A tryptophan on one of the target's helices lies in the middle of this binding site, surrounded by mostly nonpolar side chains with a few charged ones at the edges. The target is an ArsR family transcriptional regulator from Pseudomonas, and the binder is an 84-residue minibinder.

Target sequence: MSTTTHKLAVPIQAHGDQLTELTLRRPTPQEIRNIKVFPYVLGEDNRPVAETEAASKYIAVCAGIPPSSVNQLDIFDLNTLVWMVIGFFLKPATKAPDSEAPSN

Starting binder: SNPFAGKTSEQVEAFVKPVTQIMIDAFEENKNNPIMRKIVRGFAEIPLSQLKMARNLFKDKDKELVKKIEEAIGIVEKIIEALQ

Folding the sequences together gives this model.
């Protein structure tokens, strides 16, 4: 249920519209199984390194945009969104303290 | 190669705030897990480097932004130290 929103430095086109921001929700287990890899890998000495191809697939499903729209992202926006995706894997979903009025 | 080149202070802040919060949350969730704390510590070094790049780019352009970036750097450095 947790989402994060990023205001794009450079707008993109998705679903026939110009988007100036993206809201990312957590990926579902089915989406993770379909992508097959985490958005990062462990390199030398278990040092994590972002895996950009996988992270781009996660951006598409988490933001609800086509892969062609992800390809339009400015490098600054891509960098920020990759961190947001990685963040979903570093903590569980936050339970809302008041379930009657979630922020969305 | 500097992702902050050509960006406004407002745009840079749109990176600084959420990335800092991601590191705070990752630290609090994983600090007591001996495997995950090493992974989070390794991740924290990357946004620390990116924050320093942003600070250097804006040091003569926007004092208020630089102050915010330096606060974020301090938080991430404390996280790295605590996860050592």
């Amino acid at each position: 249920m947790s989402t994060t929103t990023h205001k794009l430095a450079v707008p993109i086109q998705a679903h026939g519209d110009q988007l100036t921001e993206l809201t990312l929700r957590r990926p579902t287990p089915q989406e993770i199984r379909n992508i097959k890899v985490f958005p990062y890998v462990l390199g030398e000495d278990n040092r994590p390194v972002a895996e950009t191809e996988a992270a781009s697939k996660y951006i598409a499903v988490c933001a609800g945009i086509p892969p062609s729209s992800v390809n339009q992202l400015d490098i600054f926006d891509l960098n920020t969104l990759v961190w947001m995706v990685i963040g979903f894997f570093l903590k569980p979903a936050t339970k809302a303290p008041d379930s009657e009025a979630p922020s969305n | 190669s500097n992702p902050f080149a050509g960006k406004t202070s407002e745009q840079v802040e749109a990176f600084v705030k959420p990335v800092t919060q991601i590191m705070i949350d990752a630290f609090e969730e994983n600090k007591n897990n001996p495997i995950m704390r090493k992974i989070v510590r390794g991740f924290a070094e990357i946004p620390l480097s990116q924050l320093k790049m942003a600070r250097n780019l804006f040091k003569d352009k926007d004092k208020e932004l630089v102050k915010k970036i330096e606060e974020a750097i301090g938080i991430v450095e404390k996280i790295i130290e605590a996860l050592q």

At the start, the binder's first two helices meet around that tryptophan, the target's Trp83, while its opening loop lies against the target's Phe76. All structures and binding outcomes here come from computation, not measurement. Each round mutates the running best, and its mutations are carried forward only if the prediction improves.

What comes of pairing P3I, at a loop proline that grazes the target's Phe76, with E29Y, at a first-helix glutamate resting on the target's Lys91 and Pro92?

Together they are predicted to boost binding greatly, and both enter the running best. Ile3 reaches the target's Asn79 and Tyr29 keeps the glutamate's partners, though the binder's Pro18 leaves the target's Met84. Both new side chains may bury more surface, but neither can be credited alone.

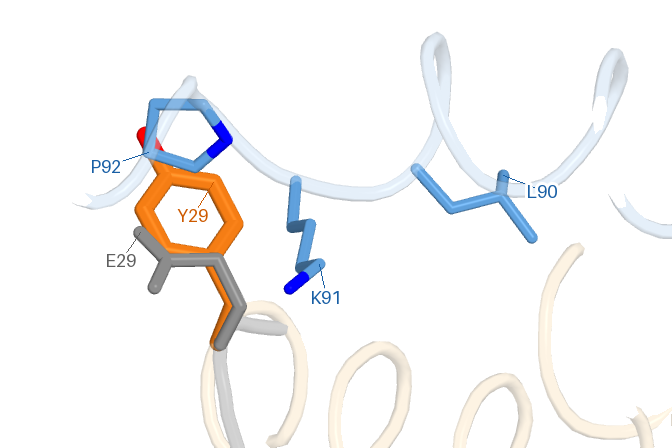
E29Y, with the old side chain gray, the new one orange, and the target's Leu90, Lys91 and Pro92 blue. Here and below, any dashes link polar atoms that lie close in one sampled model; a bond that most other predictions lack is treated as absent in the text.

Phe43, on the binder's second helix, nestles among the target's Tyr40, Pro48, Trp83, Ile86 and Leu90. What does F43E do?

It is predicted to diminish binding sharply. Glu43 retains only Pro48 and Leu90, and the binder's Ile22 loses the target's Trp83. Burying a charge in this greasy pocket is probably costly.

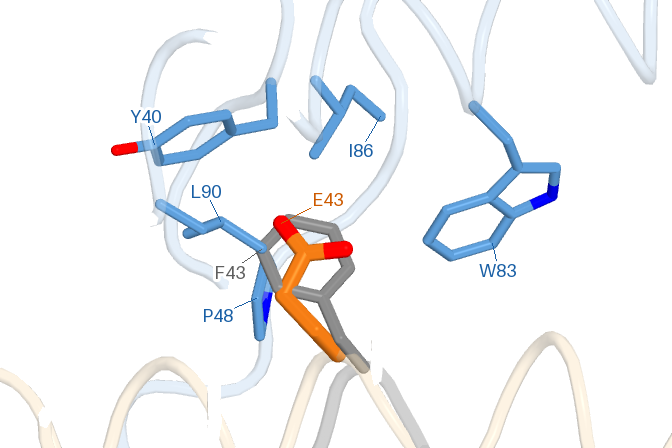
F43E among the target's Tyr40, Pro48, Trp83, Ile86 and Leu90.

And F43Y, which adds a hydroxyl to the ring in that same pocket?

Predicted binding is greatly diminished. Tyr43 loses the target's Tyr40, and the target's Trp83 gives up the binder's Ile22 while gaining packing from its Gln50. The pocket may lack room or a polar partner for the hydroxyl.

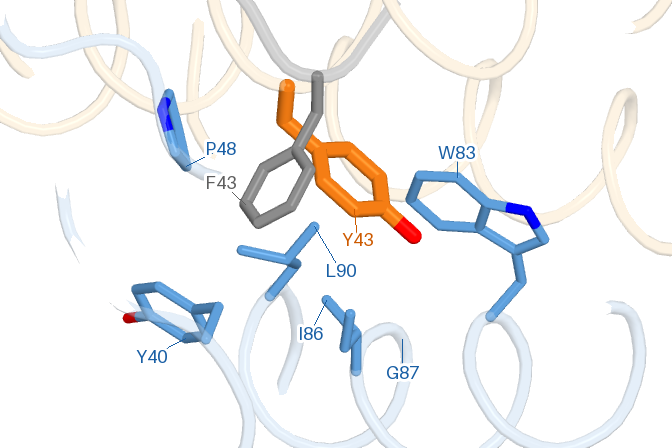
F43Y with the target's Tyr40, Pro48, Trp83, Ile86, Gly87 and Leu90.

The binder's loop residue Lys7 touches the target's Ala9 and Phe76 and forms a salt bridge with Asp74, while first-helix Ile22 leans on the target's Trp83 and Met84. What follows from K7M with I22Y?

This round is predicted to diminish binding severely, and the binder cannot be placed reliably on the target. A lost charge pair or crowding by tyrosine could be responsible, but there are no dependable contacts to check.

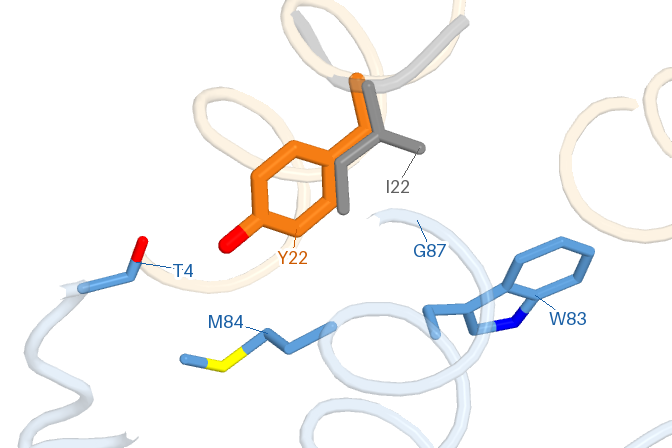
I22Y near the target's Thr4, Trp83, Met84 and Gly87.

How does F15Y fare, where a first-helix phenylalanine meets the target's Phe76?

Predicted binding is about unchanged, so the running best stands. Tyr15 keeps Phe76 and adds the target's Thr80, suggesting that either aromatic ring serves here.

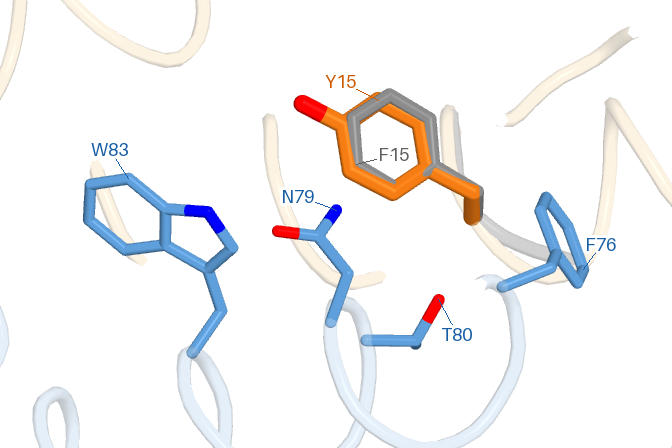
F15Y beside the target's Phe76, Asn79, Thr80 and Trp83.

What about K38I, at a second-helix lysine with no lasting hold on the target?

The mutation leaves predicted binding essentially level and is not kept. Ile38 finds no regular partner either, which probably explains the indifference.

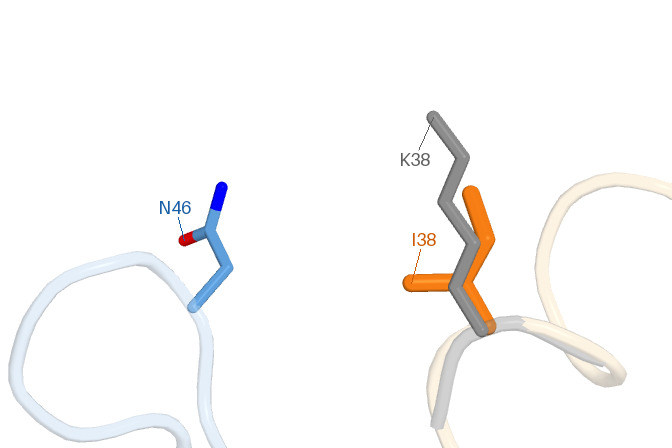
K38I with the target's Asn46.

The binder's Phe15 touches the target's Phe76, and its second-helix Gln50 hydrogen-bonds to the target's Asn79 and Trp83. What happens with F15S and Q50N?

The pair is predicted to diminish binding. Ser15 still touches Phe76 and hydrogen-bonds to the target's Thr80, and the binder's Glu45 gains a salt bridge to the target's Arg47, but Asn50 only brushes Asn79. The missing ring, the shorter amide's lost hydrogen bonds, or both may outweigh the gains.

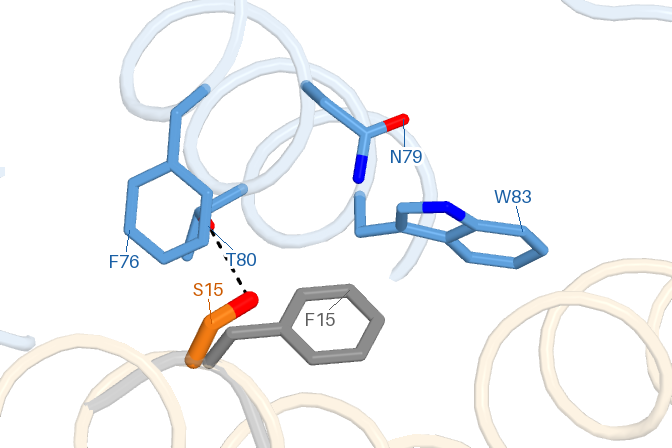
F15S beside the target's Phe76, Asn79, Thr80 and Trp83.

Suppose Q11Y, at a first-helix glutamine touching the target's Ala9, accompanies F43Y in the pocket by the target's Tyr40 and Trp83. What then?

Binding is predicted to diminish steeply, and no trustworthy arrangement of the complex emerges. F43Y was very damaging alone, so the part played by Tyr11 is unknown.

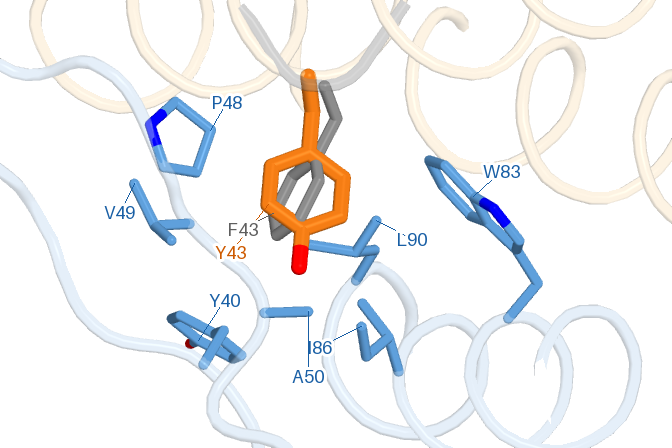
F43Y amid target residues including Tyr40, Pro48, Trp83, Ile86 and Leu90.

The binder's Ile3 rests on the target's Asn79, and its second-helix Ile39 on the target's Pro48. How do I3H and I39V compare with the running best?

They are predicted to diminish binding by a wide margin. His3 shifts to the target's Phe76, while Val39 keeps Pro48 and adds the target's Leu42. The binder's Lys7 and Phe15 lose the target's Ala9 and Phe76, respectively. Histidine may unsettle the loop and its neighbors, though the two mutations cannot be separated.

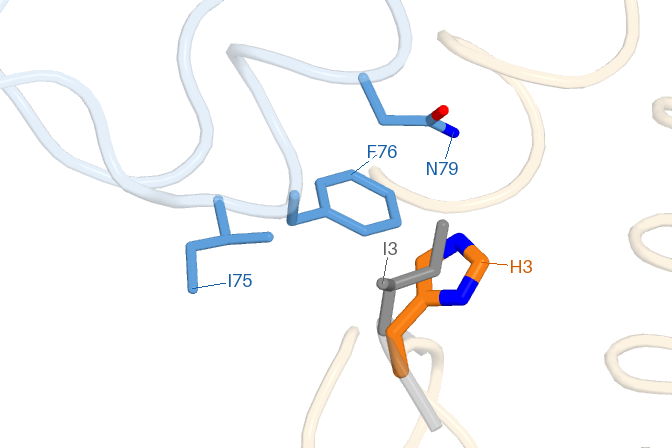
I3H next to the target's Ile75, Phe76 and Asn79.

What is the effect of K7L, replacing the lysine that spans the target's Ala9, Asp74 and Phe76?

Leucine is predicted to diminish binding. Of those partners it keeps only Phe76, suggesting that nonpolar bulk cannot replace the salt bridge and lysine's reach.

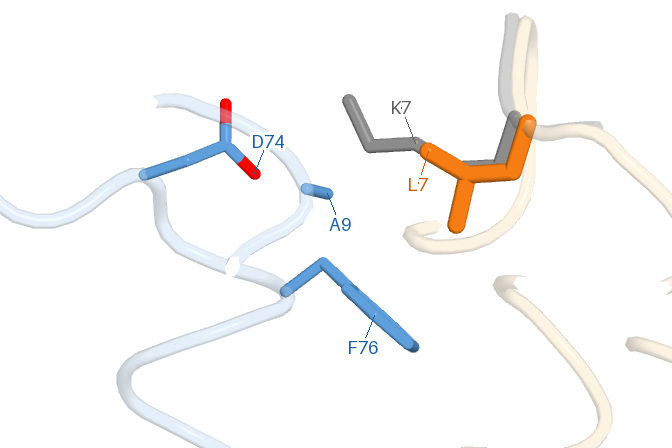
K7L facing the target's Ala9, Asp74 and Phe76.

How does polar asparagine do in K7N, starting from the same three lysine contacts?

Predicted binding diminishes here too. Asn7 touches only the target's Phe76, which the binder's Gln11 now also meets. Polarity without length or positive charge seems insufficient.

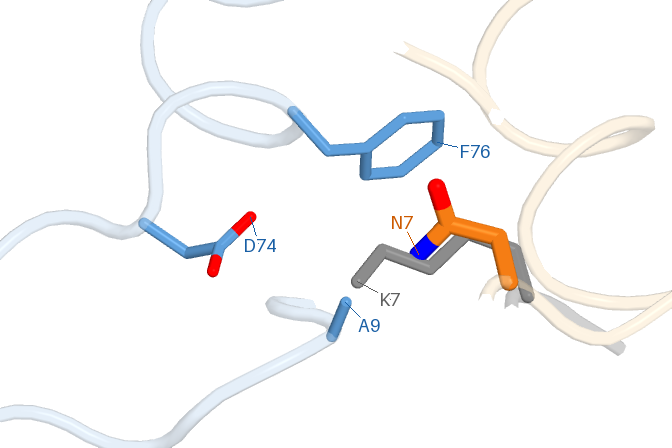
K7N facing the target's Ala9, Asp74 and Phe76.

What if F4M, at a loop phenylalanine against the target's Phe76, joins F43E, at the ring enclosed by the target's Pro48, Trp83 and their neighbors?

The combination is predicted to diminish binding heavily. Met4 holds on to Phe76, but Glu43 keeps only Pro48, and the binder's Ile22 parts from Trp83. F43E could account for this alone, leaving methionine's effect unclear.

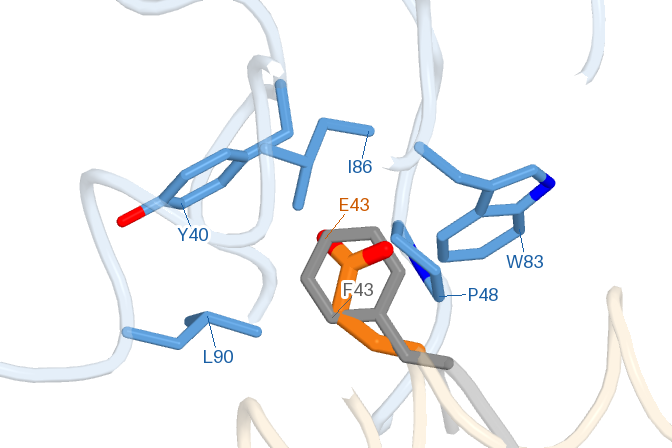
F43E with the target's Tyr40, Pro48, Trp83, Ile86 and Leu90.

Pro47, in the binder's second helix, lies against the target's Trp83. Where does P47V lead?

Valine is predicted to boost binding and joins the running best. It stays on Trp83, and the binder's Met23 and Gln50 now pack there too. Replacing a proline may relax the helix and let both helices close more snugly around the tryptophan.

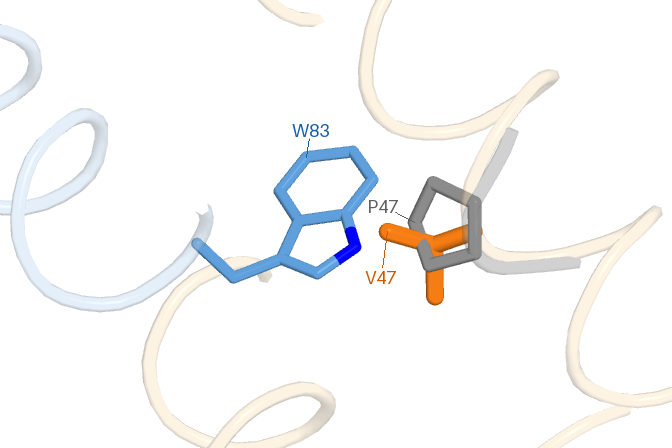
P47V against the target's Trp83.

What does K7G bring, removing the side chain that meets the target's Ala9, Asp74 and Phe76?

The prediction is diminished binding. Gly7 scarcely reaches Phe76. The binder's Val12 gains that ring, but its Phe15 loses it, and its Ile22 leaves the target's Trp83. A looser loop may compound the missing salt bridge.

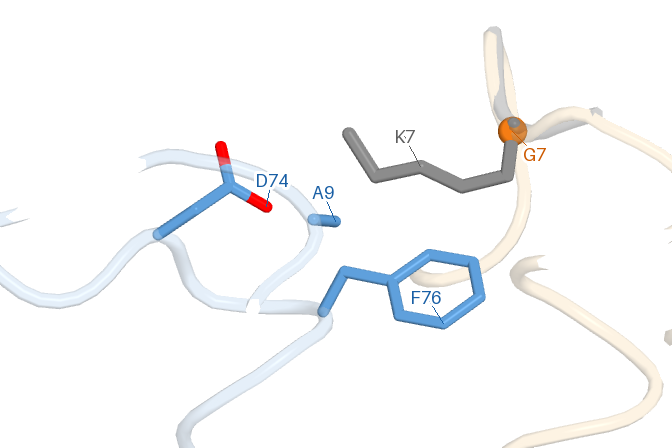
K7G near the target's Ala9, Asp74 and Phe76.

How does F15L turn out, putting leucine in place of the binder ring that touches the target's Phe76?

It is predicted to diminish binding. Leu15 contacts the target's Phe76 and Thr80, yet the binder's Ile22 and Met23 both lose the target's Trp83. Since tyrosine was tolerated, an aromatic ring may help position the first helix.

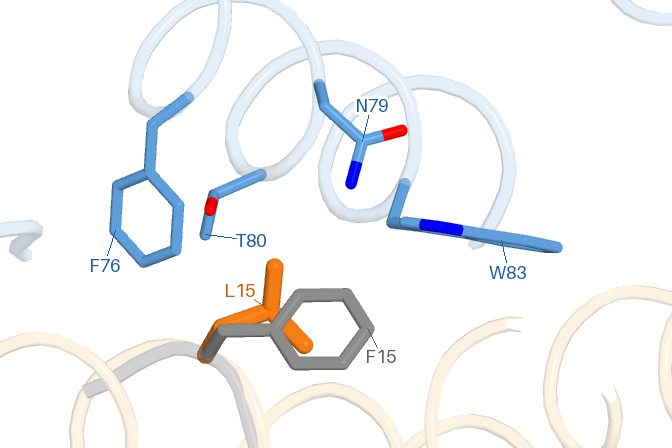
F15L beside the target's Phe76, Asn79, Thr80 and Trp83.

The binder's Gln11 now touches the target's Ala9 and Phe76. What does Q11W change?

Binding is predicted to diminish. Trp11 keeps both partners and adds the target's own Lys7 and Leu8, so the contacts do not explain the decline.

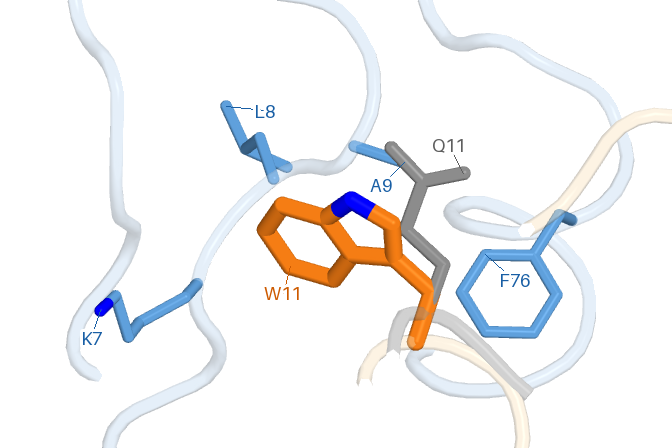
Q11W with the target's Lys7, Leu8, Ala9 and Phe76.

And N30Q, lengthening a first-helix amide that hydrogen-bonds to the backbone of the target's Leu90?

Predicted binding holds roughly steady, and the running best retains asparagine. Gln30 makes the same bond, so either length apparently fits.

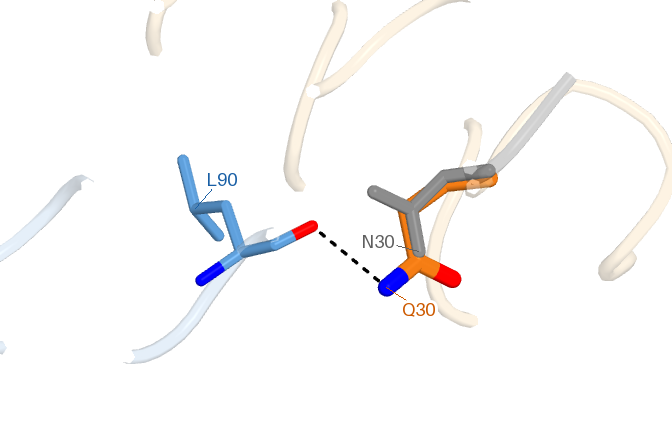
N30Q alongside the target's Leu90.

What results from F4Y with Q11W, where the binder's Phe4 touches the target's Phe76 and its Gln11 touches the target's Ala9 and Phe76?

These mutations are predicted to diminish binding. Tyr4 has no stable contact, and Trp11 keeps only Phe76. The binder's Ile3 loses the target's Asn79, and its Lys7 loses the target's Ala9 and Asp74. Q11W alone spared those contacts, so the added hydroxyl may displace the loop.

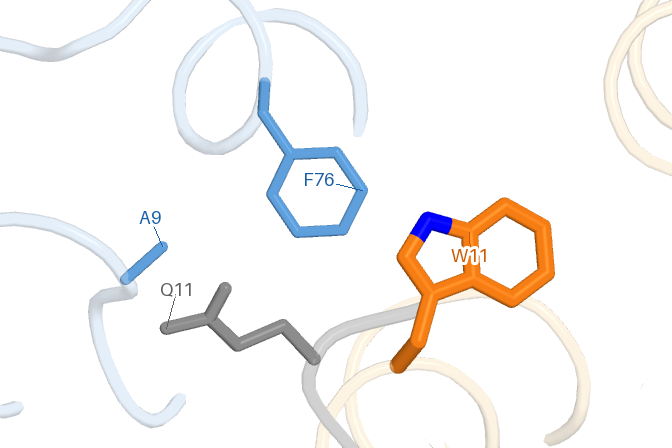
Q11W with the target's Ala9 and Phe76.

The best design overall carries P3I, E29Y and P47V, which together are predicted to boost binding greatly over the start, with a confidently modelled interface.

Final binder: SNIFAGKTSEQVEAFVKPVTQIMIDAFEYNKNNPIMRKIVRGFAEIVLSQLKMARNLFKDKDKELVKKIEEAIGIVEKIIEALQ

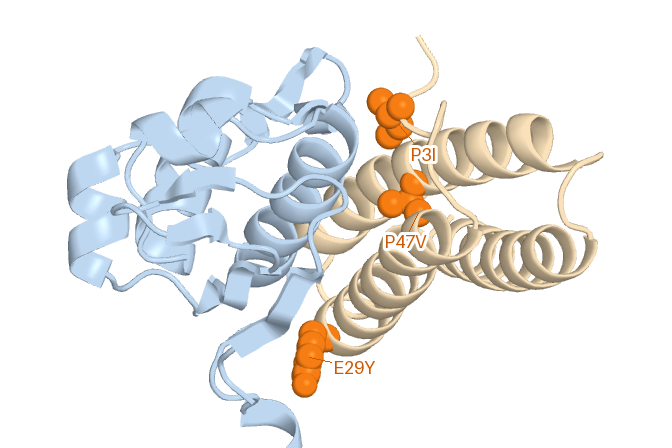
The whole final complex, with the target pale blue, the binder pale orange, and side chains that differ from the start as orange spheres.

What, then, does this target want from a binder?

The predictions favor a nonpolar collar around the target's Trp83, made of the binder's Val19, Ile22, Met23, Ile46 and Val47, with Gln50 hydrogen-bonding to the target's Asn79 and Trp83. The neighboring pocket prefers phenylalanine at binder position 43. Near the target's Phe76, the favored binder has Ile3, Phe4, an aromatic ring at 15, and Lys7 paired with the target's Asp74. At the other edge, it has Tyr29 over the target's Lys91 and Pro92, Asp25 paired with that lysine, and an amide at 30 for the backbone of the target's Leu90.

On the binder, the predictions disfavor glutamate or tyrosine at 43, uncharged replacements at 7, leucine at 15 and tryptophan at 11, even though that tryptophan touches more of the target.